# Designing an antibody against ribosomal protein L38

The target was eukaryotic 60S ribosomal protein L38: MPKQIHEIKDFLLTARRKDARSVRIKRAKGAVKFKVRCSRYLYTLCVHDADKANKLKQSLPPGLSVQEI

The starting antibody Fv, with heavy (HC) and light (LC) chains each numbered sequentially, was: VH: EVQLVESGGGLVQPGRSLTLSCGASGFTFKAYAMHWVRQAPGKGLEWVSGISGDSSSTGYADSVKGRFIISRDNAKNSLYLHMRSLTAEDTALYYCAKVNGAYWGGNGGESYWGQGTLVTVSS VL: QSVLTQPPSVSAAPGQKVAISCSGSTSNIGLLGVSWYQQFPGTAPKLLLYDDDKRASGIPDRFSGSKSGTSATLGITGLQTGDEAVYFCSTWDFFENKRLFGGGTKLTVL

Every structure and every change in binding described here came from computation, not experiment.

## The heavy and light chain loops

Round 1 put tryptophan in place of HC Gly101, valine in place of HC Tyr103, isoleucine in place of LC Leu31 and glutamate in place of LC Leu32. Gly101 had grazed the target's Pro62, Tyr103 had packed against Lys57, Gln58 and Val66, and the leucines had rested on Lys9 and Leu12, respectively. Predicted binding was sharply reduced. No reliable pose emerged, and no substitution could be singled out.

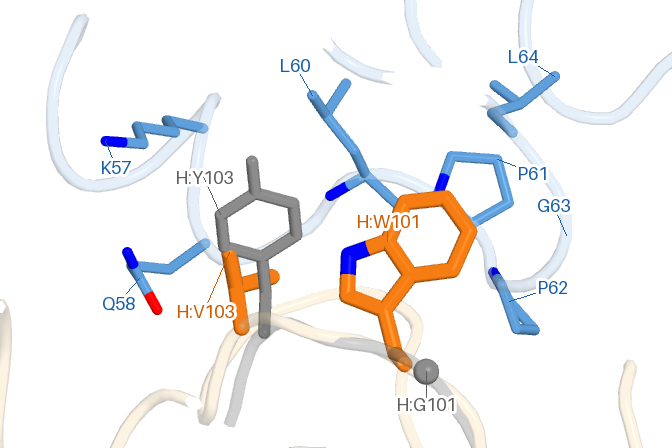
HC Val103 and Trp101 overlaid on the earlier pose near target Lys57, Gln58 and Pro62, with old side chains gray, new ones orange and target residues blue. The close-ups each come from a single predicted structure, whose polar contacts are dashed; a bond that most other predictions lack is treated as absent in the text.

Round 2 tried threonine in place of HC Ser52, which brushed target Gln58, and glycine in place of LC Asp51, which formed a salt bridge with Arg16. The pair was predicted to be harmless but no help, so the starting design stayed. Threonine still brushed Gln58, while glycine gave up the bridge. Neighboring LC Asp52 also paired with Arg16, perhaps cushioning the loss.

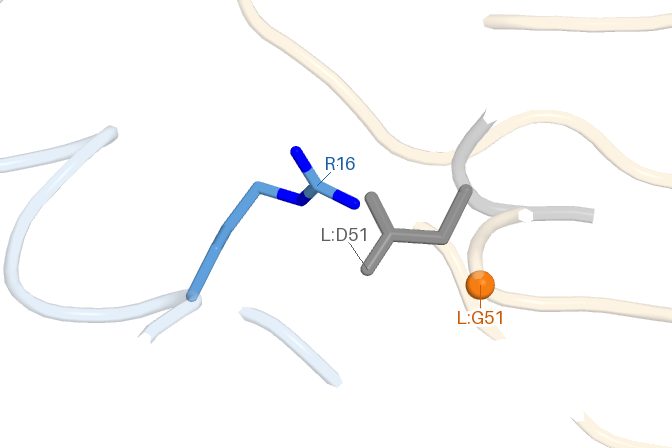
Glycine in place of LC Asp51, beside target Arg16.

## The light chain against the target's helices

In round 3, tyrosine went in place of LC Phe94, which lay against target Ile8, Lys55, Leu56 and Ser59. This was expected to help, and the variant became the current lead. Tyrosine packed on Ile8, Leu12, Lys55 and Ser59, and hydrogen-bonded to Leu56's backbone and, through its own backbone, to Lys55. Elsewhere, LC Asp53 gained a salt bridge to Lys18, though HC Tyr103 left Val66. An aromatic ring with a polar tip probably suited this mix of greasy side chains and exposed backbone.

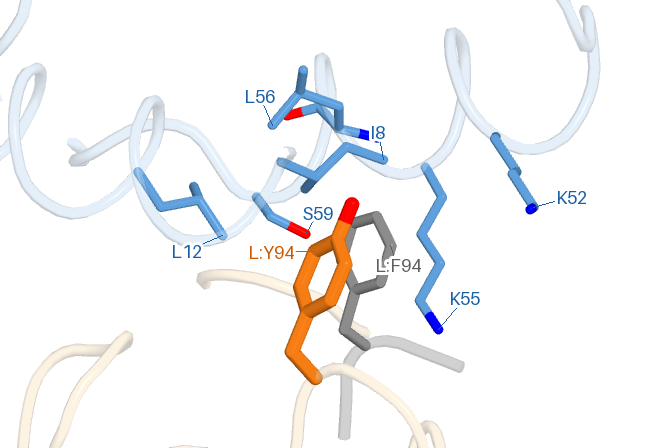
Tyrosine in place of LC Phe94, among target Ile8, Leu12, Lys55, Leu56 and Ser59.

Round 4 combined asparagine in place of that LC Tyr94 with isoleucine in place of LC Leu31, by then touching target Lys9, Leu12 and Leu13. The combination was predicted to be very harmful, and the model found no convincing pose. Asparagine lacks the ring's broad surface, a plausible cause, though isoleucine may have contributed.

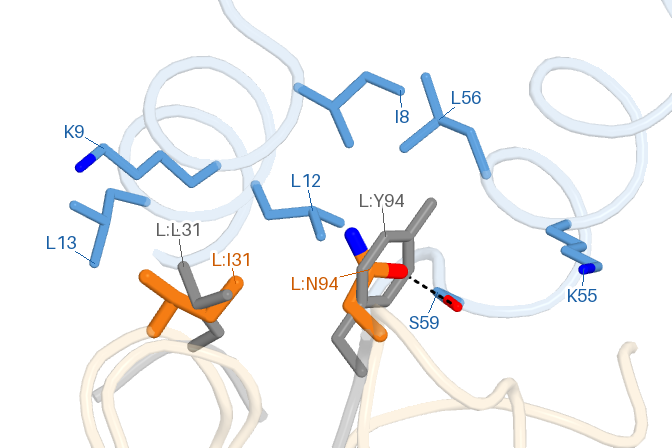
LC Asn94 and Ile31, with target Ile8, Lys9, Leu12, Leu13 and Lys55.

Round 5 introduced leucine in place of HC Tyr103, isoleucine in place of LC Leu32, glutamate in place of LC Asp51 and threonine in place of LC Tyr94. On the target, Tyr103 had packed on Gln58, Leu32 had skimmed Arg16 and Ser59, Asp51 had met Arg16 and Pro62, and Tyr94 had filled the patch around Ile8. Predicted binding fell steeply, with no dependable pose. Losing the ring at LC 94 was again one suspect among several.

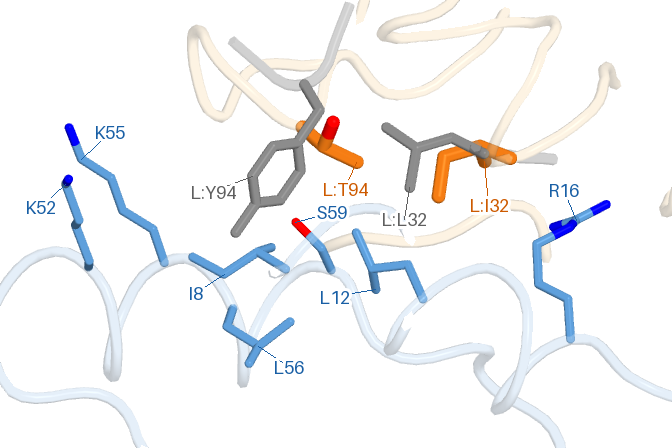
LC Thr94 and Ile32, with target Ile8, Leu12, Arg16, Lys55 and Ser59.

Round 6 tested only valine in place of LC Leu32, with its faint contacts to target Arg16 and Ser59. It was expected to hurt badly and yielded no trustworthy pose. Such light contacts did not explain the drop. Valine branches right beside the backbone, which may have disturbed the loop's shape.

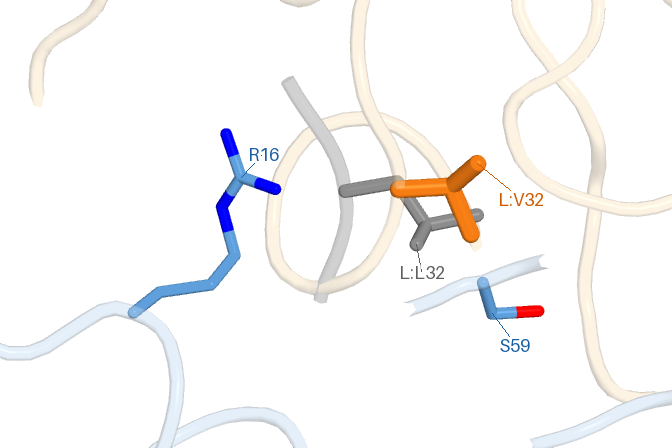
Valine in place of LC Leu32, near target Arg16 and Ser59.

## Around Gln58 and Arg16

Round 7 brought isoleucine in place of HC Tyr103, alanine in place of HC Gly106, glutamate in place of LC Asp51 and leucine in place of LC Phe95. Tyr103 had leaned on target Gln58, Gly106 had grazed Gln58 and Ser59, Asp51 had engaged Arg16 and Pro62, and Phe95 had brushed Lys55. Predicted binding was reduced, and the current lead stood. Isoleucine and alanine reached Leu60, glutamate kept aspartate's contacts, and leucine's backbone bonded to Lys55. However, the Lys18 salt bridge, LC Leu31's packing on Leu12 and LC Tyr94's bond to Lys55 disappeared, possibly outweighing the gains.

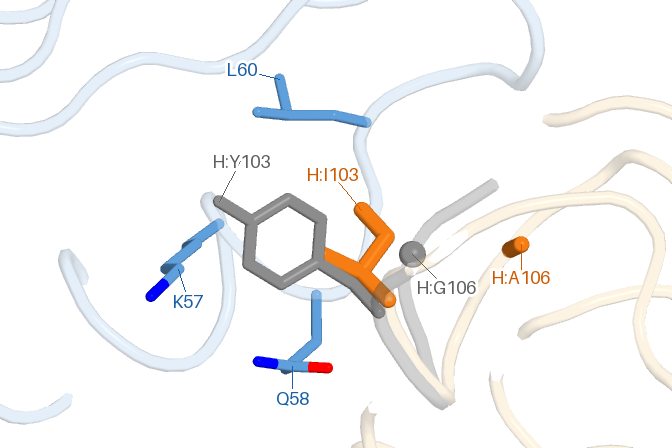
HC Ile103 and Ala106 near target Lys57, Gln58 and Leu60, with the old binder overlaid on the new pose.

Round 8 used leucine in place of HC Gly106, phenylalanine in place of LC Leu32, proline in place of LC Asp51 and glutamate in place of LC Asp52. The first two positions had lain lightly by target Ser59, and both aspartates had paired with Arg16. The set was predicted to be severely harmful. Without a credible pose, crowding or backbone strain from proline could only be guessed at.

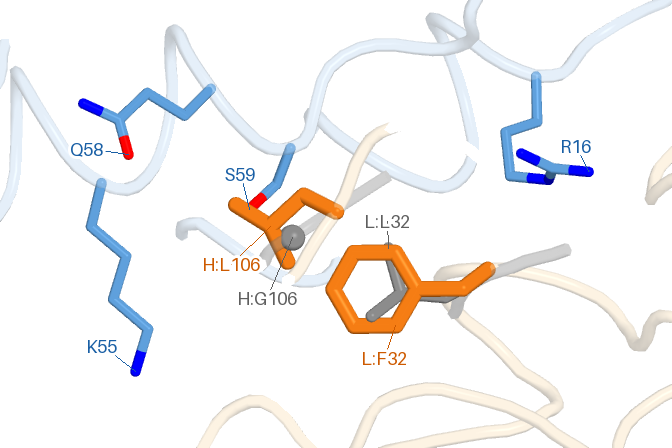
HC Leu106 and LC Phe32 overlaid on the earlier pose, near target Arg16, Gln58 and Ser59.

## The light chain from Ile8 to Lys18

In round 9, glutamine went in place of LC Gly33, just touching target Arg16, and valine in place of LC Tyr94, set against Ile8, Leu12, Lys55 and Ser59. Predicted binding was greatly reduced, and the pose became uncertain. Valine offers neither tyrosine's reach nor its hydroxyl, but glutamine's added bulk could also have mattered.

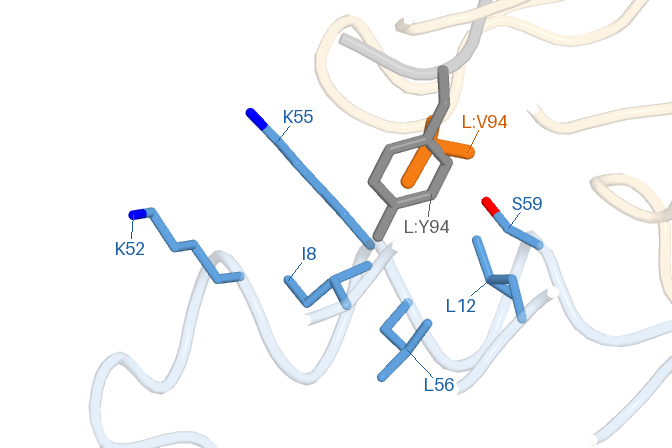
Valine in place of LC Tyr94, facing target Ile8, Leu12, Lys55 and Ser59.

Round 10 paired histidine in place of LC Leu32, at the fringe of target Arg16 and Ser59, with glutamate in place of LC Lys54, which had no lasting contact. Together they were predicted to be helpful, and both entered the current lead. Histidine packed on Leu12, and glutamate formed a salt bridge with Lys18. Reversing a positive charge near this lysine-rich target likely helped, although neither substitution was tested alone.

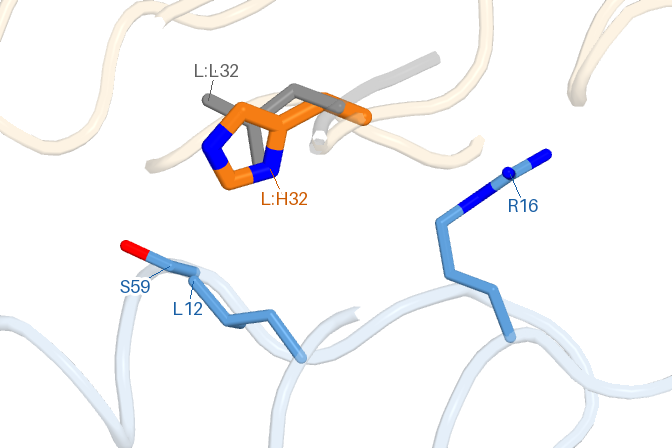
Histidine in place of LC Leu32, with target Leu12, Arg16 and Ser59.

## The helix ending at Gln58 and Ser59

Round 11 placed threonine in place of HC Ser57, which bonded to target Asn54 and touched Gln58, and lysine in place of LC Trp92, which packed on and bonded to Ser59. These were expected to hurt considerably. Threonine bonded to Gln58 instead of Asn54, lysine kept only the hydrogen bond, and LC Tyr94 lost its contacts with Lys52 and Leu56. Trading a large ring for a positive charge may have unsettled the site.

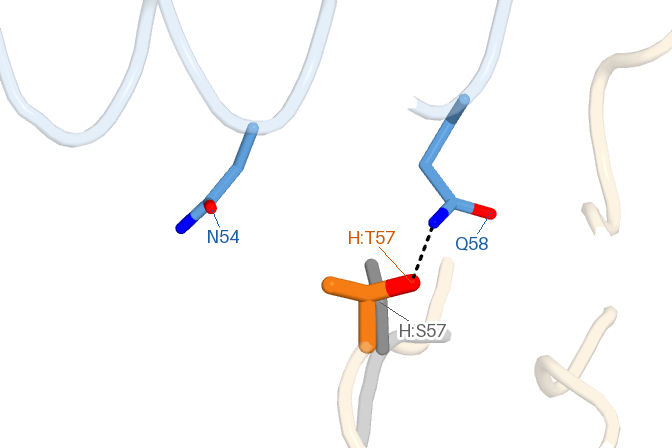
Threonine in place of HC Ser57, beside target Asn54 and Gln58.

Round 12 tried phenylalanine in place of HC Trp104, which packed on target Gln58 and bonded to it through both backbone and side chain. Predicted binding was reduced. The side-chain bond vanished, as did LC Asp53's bridge to Lys18. Phenylalanine has no polar group to offer, which may explain the decline.

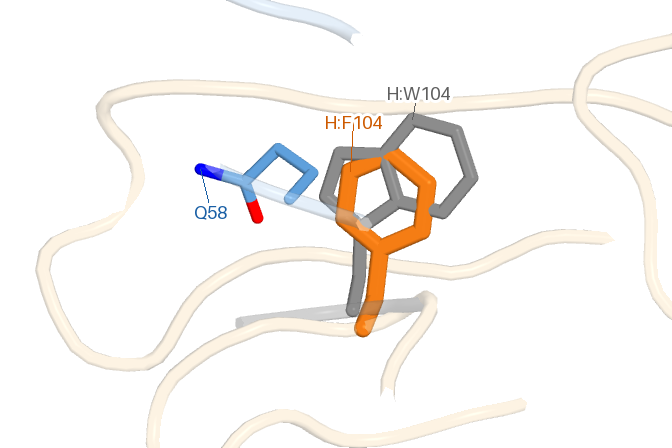
Phenylalanine in place of HC Trp104, next to target Gln58.

Round 13 joined isoleucine in place of HC Gly105, whose backbone bonded to that of target Gln58, with lysine in place of LC Tyr94, nestled among Ile8, Leu12 and Leu56. The pairing was predicted to be highly harmful and gave no reliable pose. Isoleucine may have blocked the close backbone approach, while lysine would have brought charge to a greasy patch bordered by target lysines.

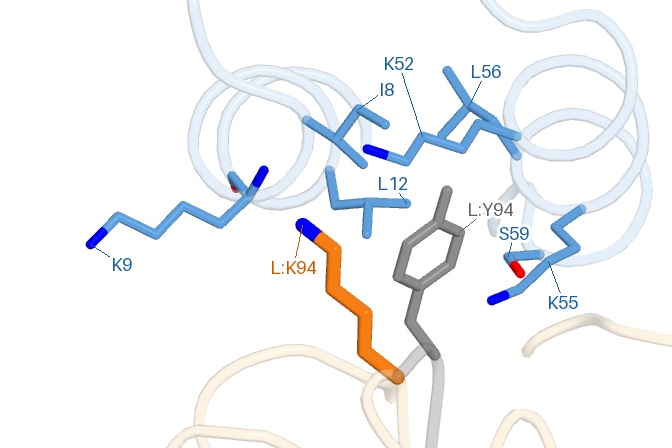
Lysine in place of LC Tyr94, overlaid on the earlier pose among target Ile8, Leu12, Lys55 and Leu56.

## The long heavy chain loop and the interface rim

Round 14 put valine in place of HC Asn100, glutamine in place of HC Trp104, proline in place of HC Gly109 and aspartate in place of LC Phe95. Asn100 and Gly109 had no steady contacts, Trp104 had held target Gln58, and Phe95 had grazed Lys55. Predicted binding was improved, and all four joined the current lead.

Valine packed on Pro62, glutamine lay against Lys57 and Val66 and bonded to Leu64's backbone, and aspartate paired with Lys9. Proline stayed clear of the target. HC Tyr103 lost its contacts, while HC Gly106 and Asn107 gained backbone bonds to Gln58. The loop seemed to have settled differently, with the credit impossible to divide.

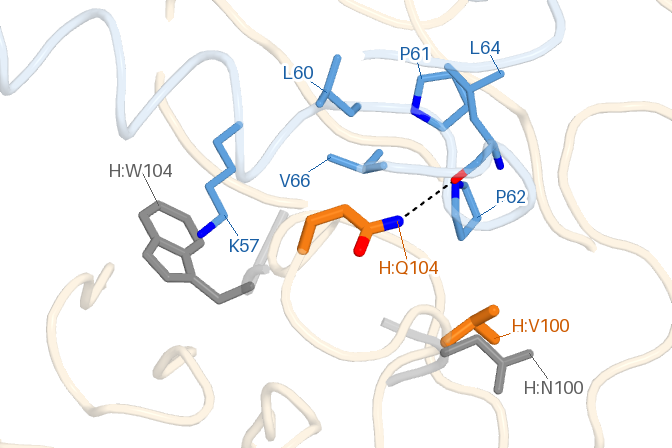
HC Gln104 and Val100 near target Lys57, Pro62, Leu64 and Val66, with the old binder overlaid on the new pose.

Round 15 tested leucine in place of LC Gly30, which just reached target Leu13. This was expected to hurt, and it was not kept. Leucine did pack on Leu13, so the contacts did not account for the result; the loop may have needed glycine's flexibility.

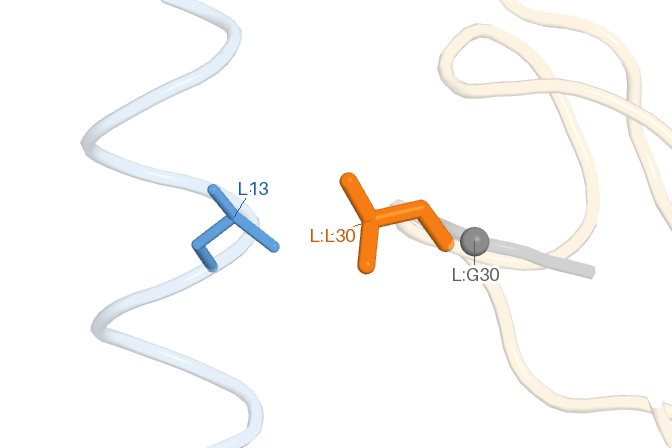
Leucine in place of LC Gly30, beside target Leu13.

Round 16 put aspartate in place of HC Ser111, which had no steady target contact. Predicted binding dropped heavily. Aspartate made no lasting contact either, but the pose shifted: HC Gln104 left Leu64 and Val66, and HC Gly106 lost its bond to Gln58's backbone. The substitution probably acted indirectly, by reshaping the loop.

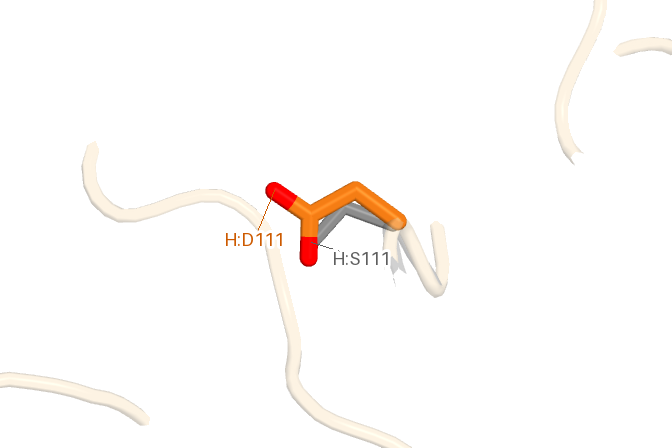
Aspartate in place of HC Ser111, with the old binder overlaid on the new pose and no target residue near enough to draw.

## What L38 wants from a binder

The best design came from round 14 and carried HC Val100, Gln104 and Pro109 with LC His32, Glu54, Tyr94 and Asp95. Its predicted binding was far better than the start's, with moderate confidence in the modelled interface.

Its sequence was: VH: EVQLVESGGGLVQPGRSLTLSCGASGFTFKAYAMHWVRQAPGKGLEWVSGISGDSSSTGYADSVKGRFIISRDNAKNSLYLHMRSLTAEDTALYYCAKVVGAYQGGNGPESYWGQGTLVTVSS VL: QSVLTQPPSVSAAPGQKVAISCSGSTSNIGLHGVSWYQQFPGTAPKLLLYDDDERASGIPDRFSGSKSGTSATLGITGLQTGDEAVYFCSTWDYDENKRLFGGGTKLTVL

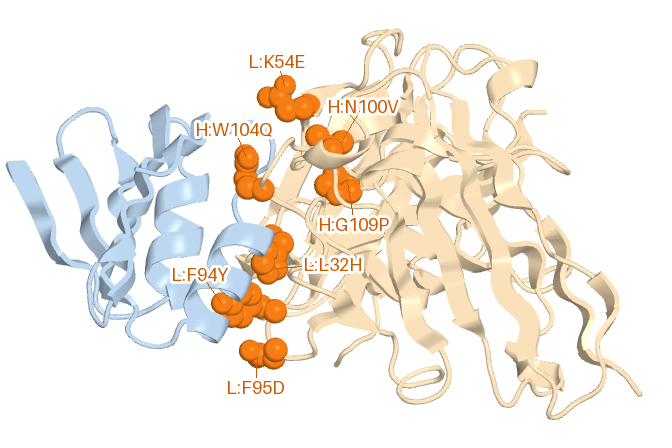
The final complex, with the target pale blue, the binder pale orange and side chains differing from the start as orange spheres.

The predictions favored tyrosine at LC 94, against target Ile8, Leu12, Lys55 and Ser59, with LC Leu31 covering Lys9, Leu12 and Leu13. They also favored acidic partners for the target's positive charges: LC Asp95 for Lys9, Asp51 and Asp52 for Arg16, and Asp53 for Lys18, though Asp51 appeared dispensable in the starting design.

On the heavy chain, the favored arrangement had hydrophobic Val100 on target Pro62, polar Gln104 reaching Leu64's backbone, and Gly105, Gly106 and Asn107 bonding through their backbones to Lys57 and Gln58.

The predictions argued against valine at LC 32, leucine at LC 30, phenylalanine at HC 104 and aspartate at HC 111, each tested alone. Variants that removed the ring at LC 94 or LC 92, or enlarged HC Gly105 or Gly106, also fared poorly, though always alongside other substitutions.